Q: The target is a sulfurtransferase TusA family protein from Ursidibacter.

Target sequence: MDYQLDLTAYSCPLPLLITKRAIQQLNKGDCLLLKVSPYIIFSDFELLCQQQGDLSITQKANNKYEWLINKN

Starting minibinder: DKEALKEAIEEILEELRKYSPDSTEEEYEQIAEFLFDEAEQAGGDAKKAVEILEDAVEIILLGLSASAKLAVALYKLVEKYEKRVN

A: All the structures and outcomes discussed here are computed predictions, not experimental measurements.

Q: What is your best estimate: does the replacement Q30M strengthen, weaken or preserve binding?

A: It roughly preserves it, by this estimate. Methionine removes the polar amide of Gln30 in the binder's helix 2, but neither version has a reliable placement on the target, so contacts cannot be compared. The starting design remains the parent, the best design so far, on which each step builds.

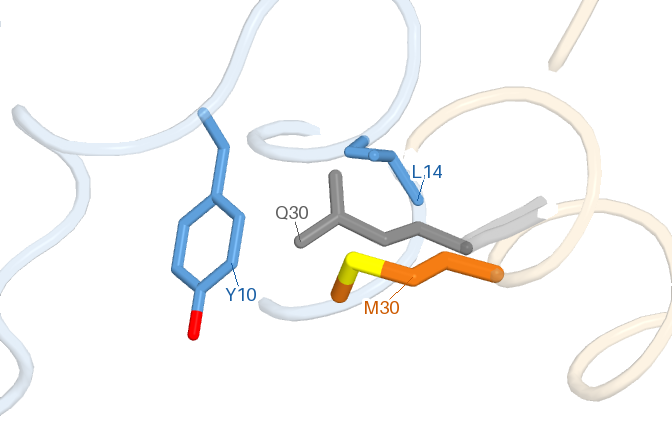
Q30M is shown with target Tyr10 and Leu14, with the old side chain gray, the new one orange and target residues blue. Here and below, any dashes link polar atoms that lie close in one sampled model; the text counts only contacts that most of the models share.

Q: Say whether E27K, F34H and L62A together raise binding.

A: They don't; predicted binding falls, and the parent stays. In the binder, helix 2 has a charge reversed and a ring made more polar, while helix 3 loses hydrophobic bulk. Less nonpolar surface might hurt, but without a dependable complex the cause is uncertain.

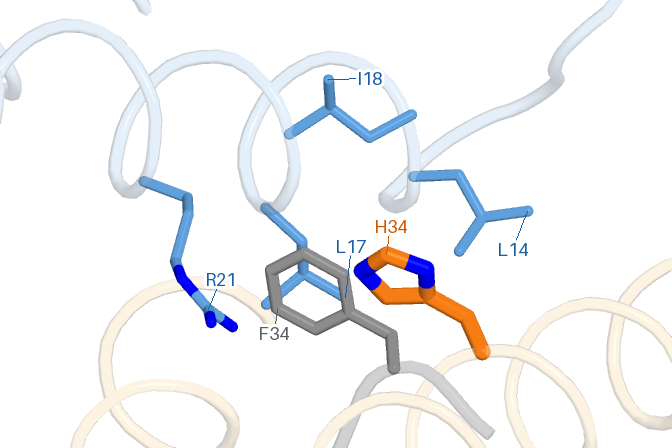
F34H is shown with target Leu14, Leu17, Ile18 and Arg21.

Q: In short, what is the expected effect of F34L?

A: It is expected to have little effect. Trading the binder's aromatic Phe34 for leucine keeps the position hydrophobic and leaves the docking unresolved. The replacement is not kept.

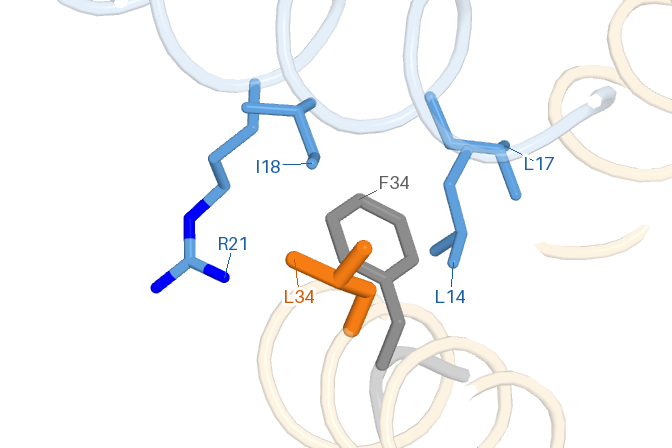
F34L is shown with target Leu14, Leu17, Ile18 and Arg21.

Q: Would you estimate that A56Y strengthens, weakens or preserves binding?

A: Strengthens, by this estimate. The binder now takes a well-defined position, with Tyr56 on helix 3 resting against target Leu17 and Lys20. The large ring probably reaches the leucine and the lysine's hydrocarbon stem where alanine's methyl cannot. This becomes the parent.

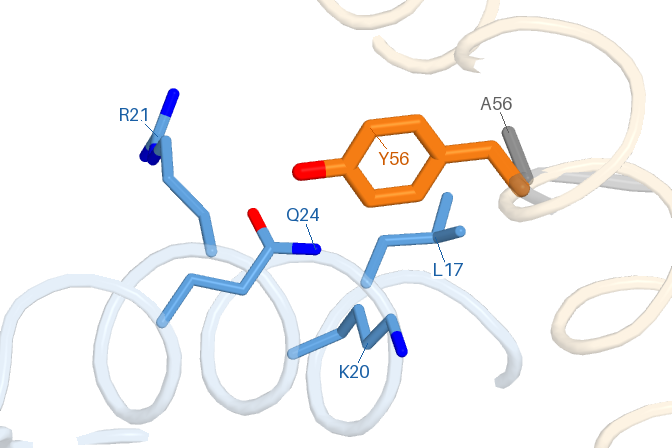
A56Y is shown with target Leu17, Lys20, Arg21 and Gln24.

Q: Tell me whether Q30Y, E58Y and I60K raise binding.

A: They don't; they lower predicted binding sharply. In the parent, binder Gln30 lies against target Leu14, binder Glu58 hydrogen-bonds to target Gln51, and binder Ile60 meets target Pro13 and Leu17. The variant has no trustworthy placement and is dropped. A lysine charge on that nonpolar patch is a plausible cause, though either bulky tyrosine could contribute.

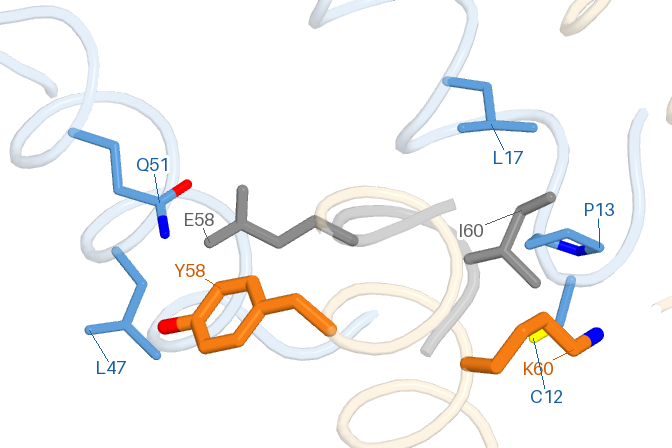
I60K and E58Y are shown with target Cys12, Pro13, Leu17, Leu47 and Gln51.

Q: What effect should I expect from Y56L?

A: It is expected to diminish binding greatly. Without the binder's ring against target Leu17 and Lys20, the docking becomes uncertain again. Both alanine and leucine fall short here, suggesting that tyrosine's reach, flat face or hydroxyl matters beyond simple hydrophobicity. The parent keeps Tyr56.

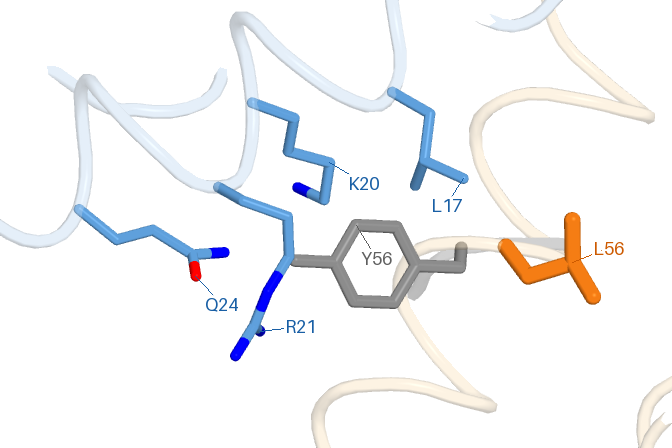
Y56L is shown with target Leu17, Lys20, Arg21 and Gln24.

Q: What is your estimate for F34I: stronger, weaker or unchanged?

A: Stronger, by this estimate. Binder Phe34 touches target Leu17, Ile18 and Arg21, whereas isoleucine retains only Arg21. Elsewhere, however, binder Glu27, Ile31 and Tyr56 gain contact with target Leu14, Leu17 and Arg21, respectively. Removing the ring may let these neighbors settle closer. The earlier F34L lacked Tyr56, so it is no direct comparison. Ile34 is carried forward.

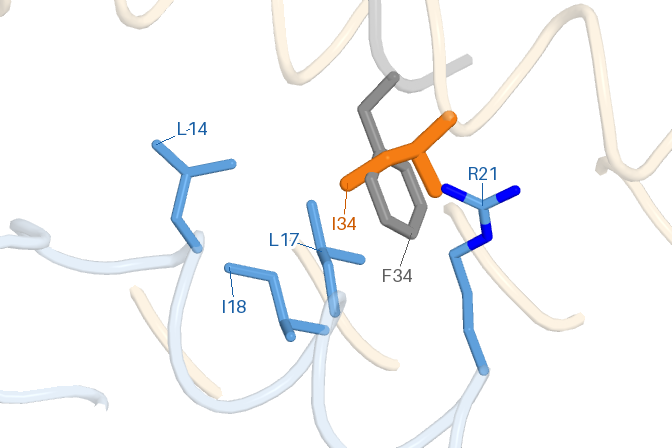
F34I is shown with target Leu14, Leu17, Ile18 and Arg21.

Q: Say whether L64F raises binding.

A: It doesn't; it is predicted to lower it. Either side chain at this helix 3 position meets target Cys12 and Pro13, but with phenylalanine, binder Leu62 loses touch with target Leu16. The ring may be too bulky beside the target's loop. The parent keeps Leu64.

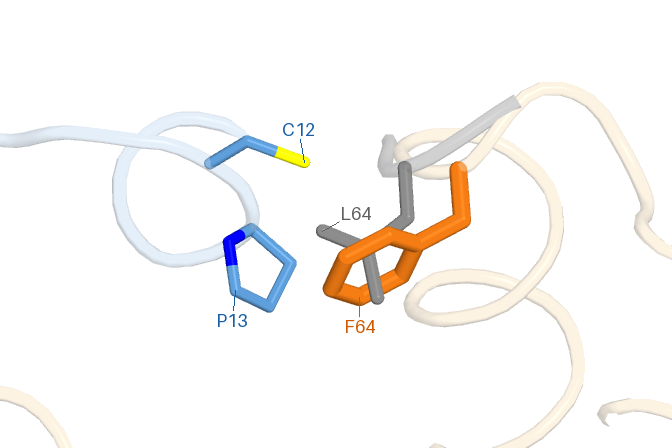
L64F is shown with target Cys12 and Pro13.

Q: Briefly, what is the expected effect of I60V?

A: Essentially none is expected. The shorter side chain keeps target Leu17 and gives up Pro13, while binder Ile34 picks up target Leu17. The loss and gain may offset each other, and the parent is unchanged.

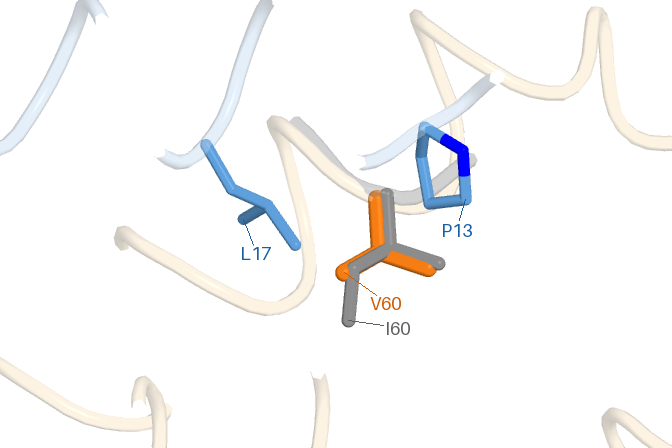
I60V is shown with target Pro13 and Leu17.

Q: By your estimate, do Y19F, D55E and I59V strengthen, weaken or preserve binding?

A: They strengthen it, as modelled. Binder Asp55 only grazes target Lys20 and Gln51, but the longer glutamate forms a salt bridge with that lysine. Binder Val59 keeps isoleucine's contacts with target Leu16, Leu17 and Lys20, losing Leu48. Binder position 19, in helix 1, makes no lasting contact either way. The salt bridge is an attractive explanation, but this step does not isolate it. All three replacements enter the parent.

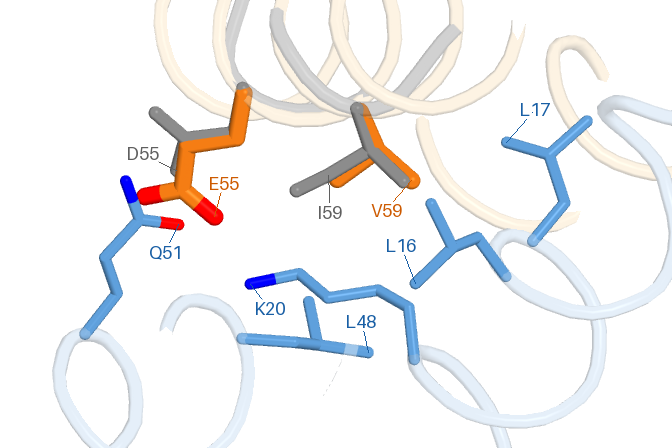
I59V and D55E are shown with target Leu16, Leu17, Lys20, Leu48 and Gln51.

Q: Do Q30I and E58S raise binding?

A: They don't; predicted binding is about flat. Binder Ile30 sits against target Leu14 as glutamine does. The short Ser58 loses the hydrogen bond to target Gln51, while binder Glu27 gains one to the backbone of target Ser11. These changes may balance, and neither replacement is kept.

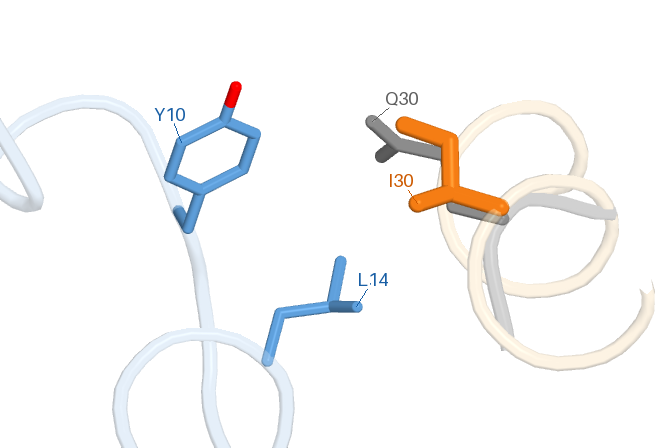
Q30I is shown with target Tyr10 and Leu14.

Q: What is the expected effect of F19Y, Y56N and L62I?

A: They are expected to diminish binding severely. The parent's Tyr56 lies against target Leu17, Lys20 and Arg21 and hydrogen-bonds to Gln24. Its Leu62 meets target Leu16, Asp44 and Leu47, and its Phe19 has no stable partner on the target. The variant cannot be placed reliably and is discarded. Losing the ring to a small polar asparagine is the likeliest cause, given Y56L, though the other replacements may share the blame.

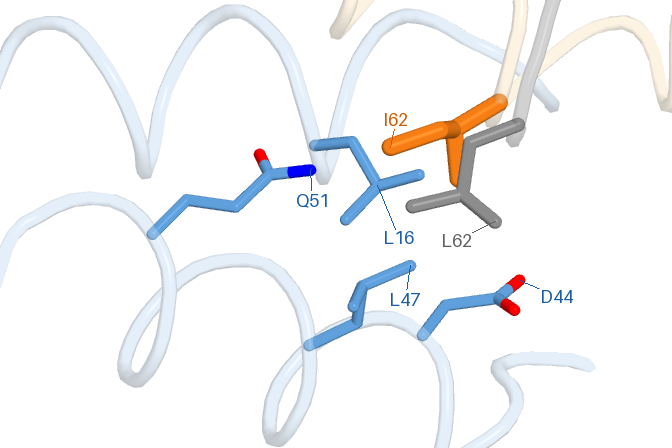
L62I is shown with target Leu16, Asp44, Leu47 and Gln51.

Q: How do you estimate binding changes with S23L and L62I?

A: It strengthens, by this estimate. In a binder loop, Leu23 reaches target Pro13, a suitably nonpolar partner, where serine has no persistent contact. Binder Ile62 keeps target Leu16, Asp44 and Leu47. Target Gln51 gains a backbone hydrogen bond with binder Glu55 and packing with binder Glu58. Binder Tyr56 also settles against target Gln24, although binder Ile60 loses target Pro13. The credit cannot be divided, and both replacements join the parent.

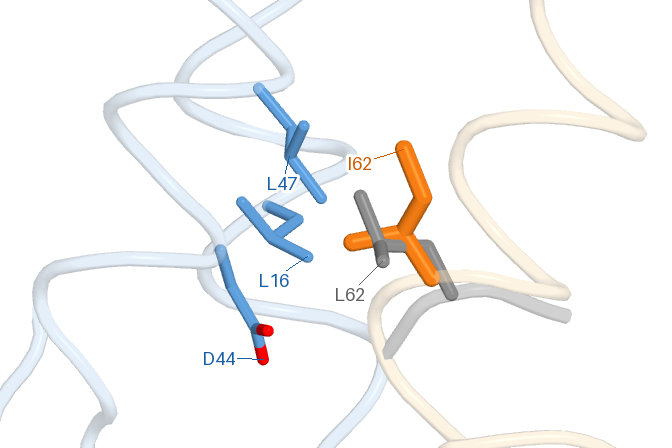
L62I is shown with target Leu16, Asp44 and Leu47.

Q: Say whether D37E raises binding.

A: It doesn't; computed binding is about level. On the binder's helix 2, Asp37 only brushes target Arg21, while glutamate reaches it to form a salt bridge. The cost of shedding water and ordering a longer side chain may cancel the attraction. The parent stays.

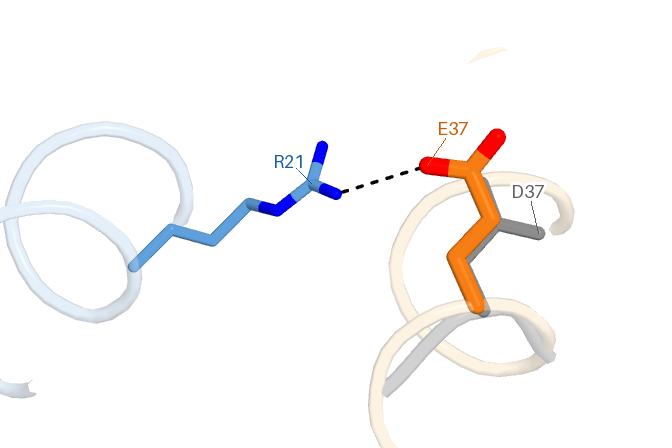
D37E is shown with target Arg21.

Q: What should I expect from A4P, I60V and S65R?

A: They are expected to enhance binding. Arg65, in a binder loop, forms a salt bridge with target Asp44, where serine has no regular contact. Binder Val60 keeps target Leu17, and position 4 in helix 1 stays off the interface. Binder Ile34 gains target Leu17, while binder Ile62 loses target Leu47, and the recently gained contacts with target Gln51 disappear. Since I60V alone was neutral in an earlier parent, the new charge pair is a plausible but unproven cause. All three are carried forward.

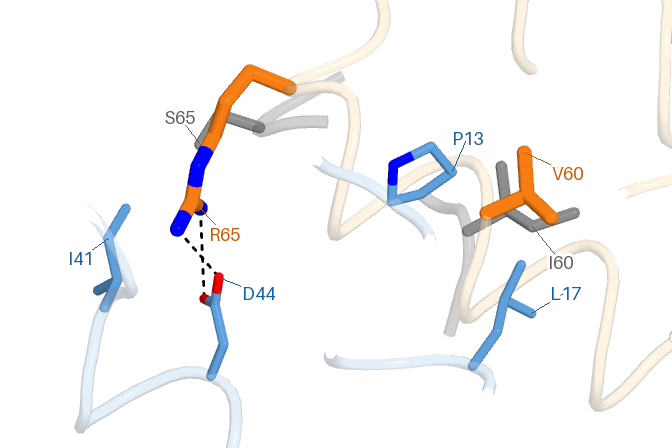
I60V and S65R are shown with target Pro13, Leu17, Ile41 and Asp44.

Q: Would you estimate that G63T and L64I strengthen, weaken or preserve binding?

A: They weaken it greatly, by this estimate. Binder Gly63 skims target Cys12, Pro13 and Leu16, and threonine presses against them. Binder position 64 shifts from target Pro13 to Cys12, while binder Ile34 and Ile62 lose target Leu17 and Leu16, respectively. Adjacent side chains that branch near the backbone may crowd this close approach or strain the helix. Neither is kept.

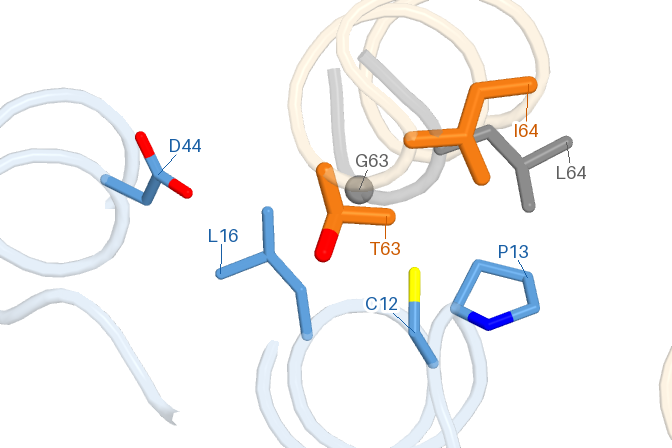
G63T and L64I are shown with target Cys12, Pro13, Leu16 and Asp44.

Q: Does D37E raise binding in the current parent?

A: It doesn't; predicted binding is again about flat. A glancing contact with target Arg21 once more becomes a salt bridge. Binder Glu38 already pairs with that arginine, so another acid may add little. The parent keeps Asp37.

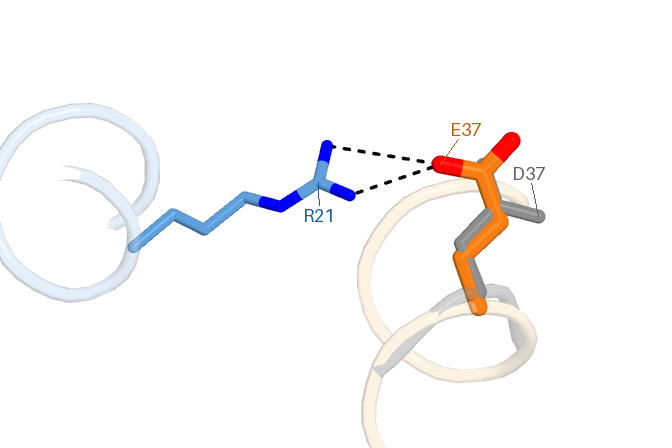
D37E is shown with target Arg21.

Q: Which design comes out best overall?

A: The current parent, which is predicted to bind far better than the start. It carries A4P, Y19F, S23L, F34I, D55E, A56Y, I59V, I60V, L62I and S65R.

Its sequence: DKEPLKEAIEEILEELRKFSPDLTEEEYEQIAEILFDEAEQAGGDAKKAVEILEEYVEVVLIGLRASAKLAVALYKLVEKYEKRVN

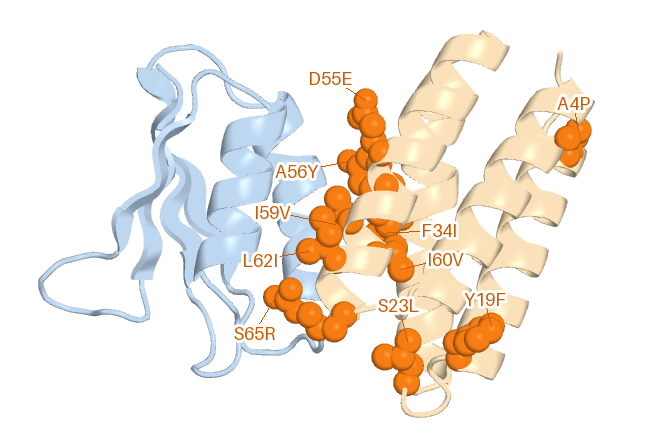
The whole final complex is shown with the target pale blue, the binder pale orange and side chains that differ from the start as orange spheres.

Q: What does this target want from a binder?

A: The predictions favor compact aliphatic side chains over the target's nonpolar Pro13, Leu14, Leu16 and Leu17. The binder supplies Ile31 and Ile34 from helix 2 and Val59, Val60, Ile62 and Leu64 from helix 3. The clearest preference is for tyrosine at binder position 56, lying against target Lys20, Arg21 and Gln24 and hydrogen-bonding to that glutamine.

Around this center, the favored design matches charges: binder Glu55 with target Lys20, binder Glu38 with target Arg21, and binder Arg65 with target Asp44. Binder Glu27 hydrogen-bonds to target Ser11 and joins binder Gln30 against target Leu14. Some of this rests on modelled contacts alone, since binder positions 31 and 38 are never varied.

In the binder, the predictions disfavor trading away Tyr56 or having phenylalanine at 34 or 64. Combined replacements also suggest avoiding lysine at 60 and extra branching near the backbone at 63 and 64, where glycine and leucine fare better. An added contact need not improve predicted binding, as D37E shows, so each replacement is best judged by its effect on the whole interface.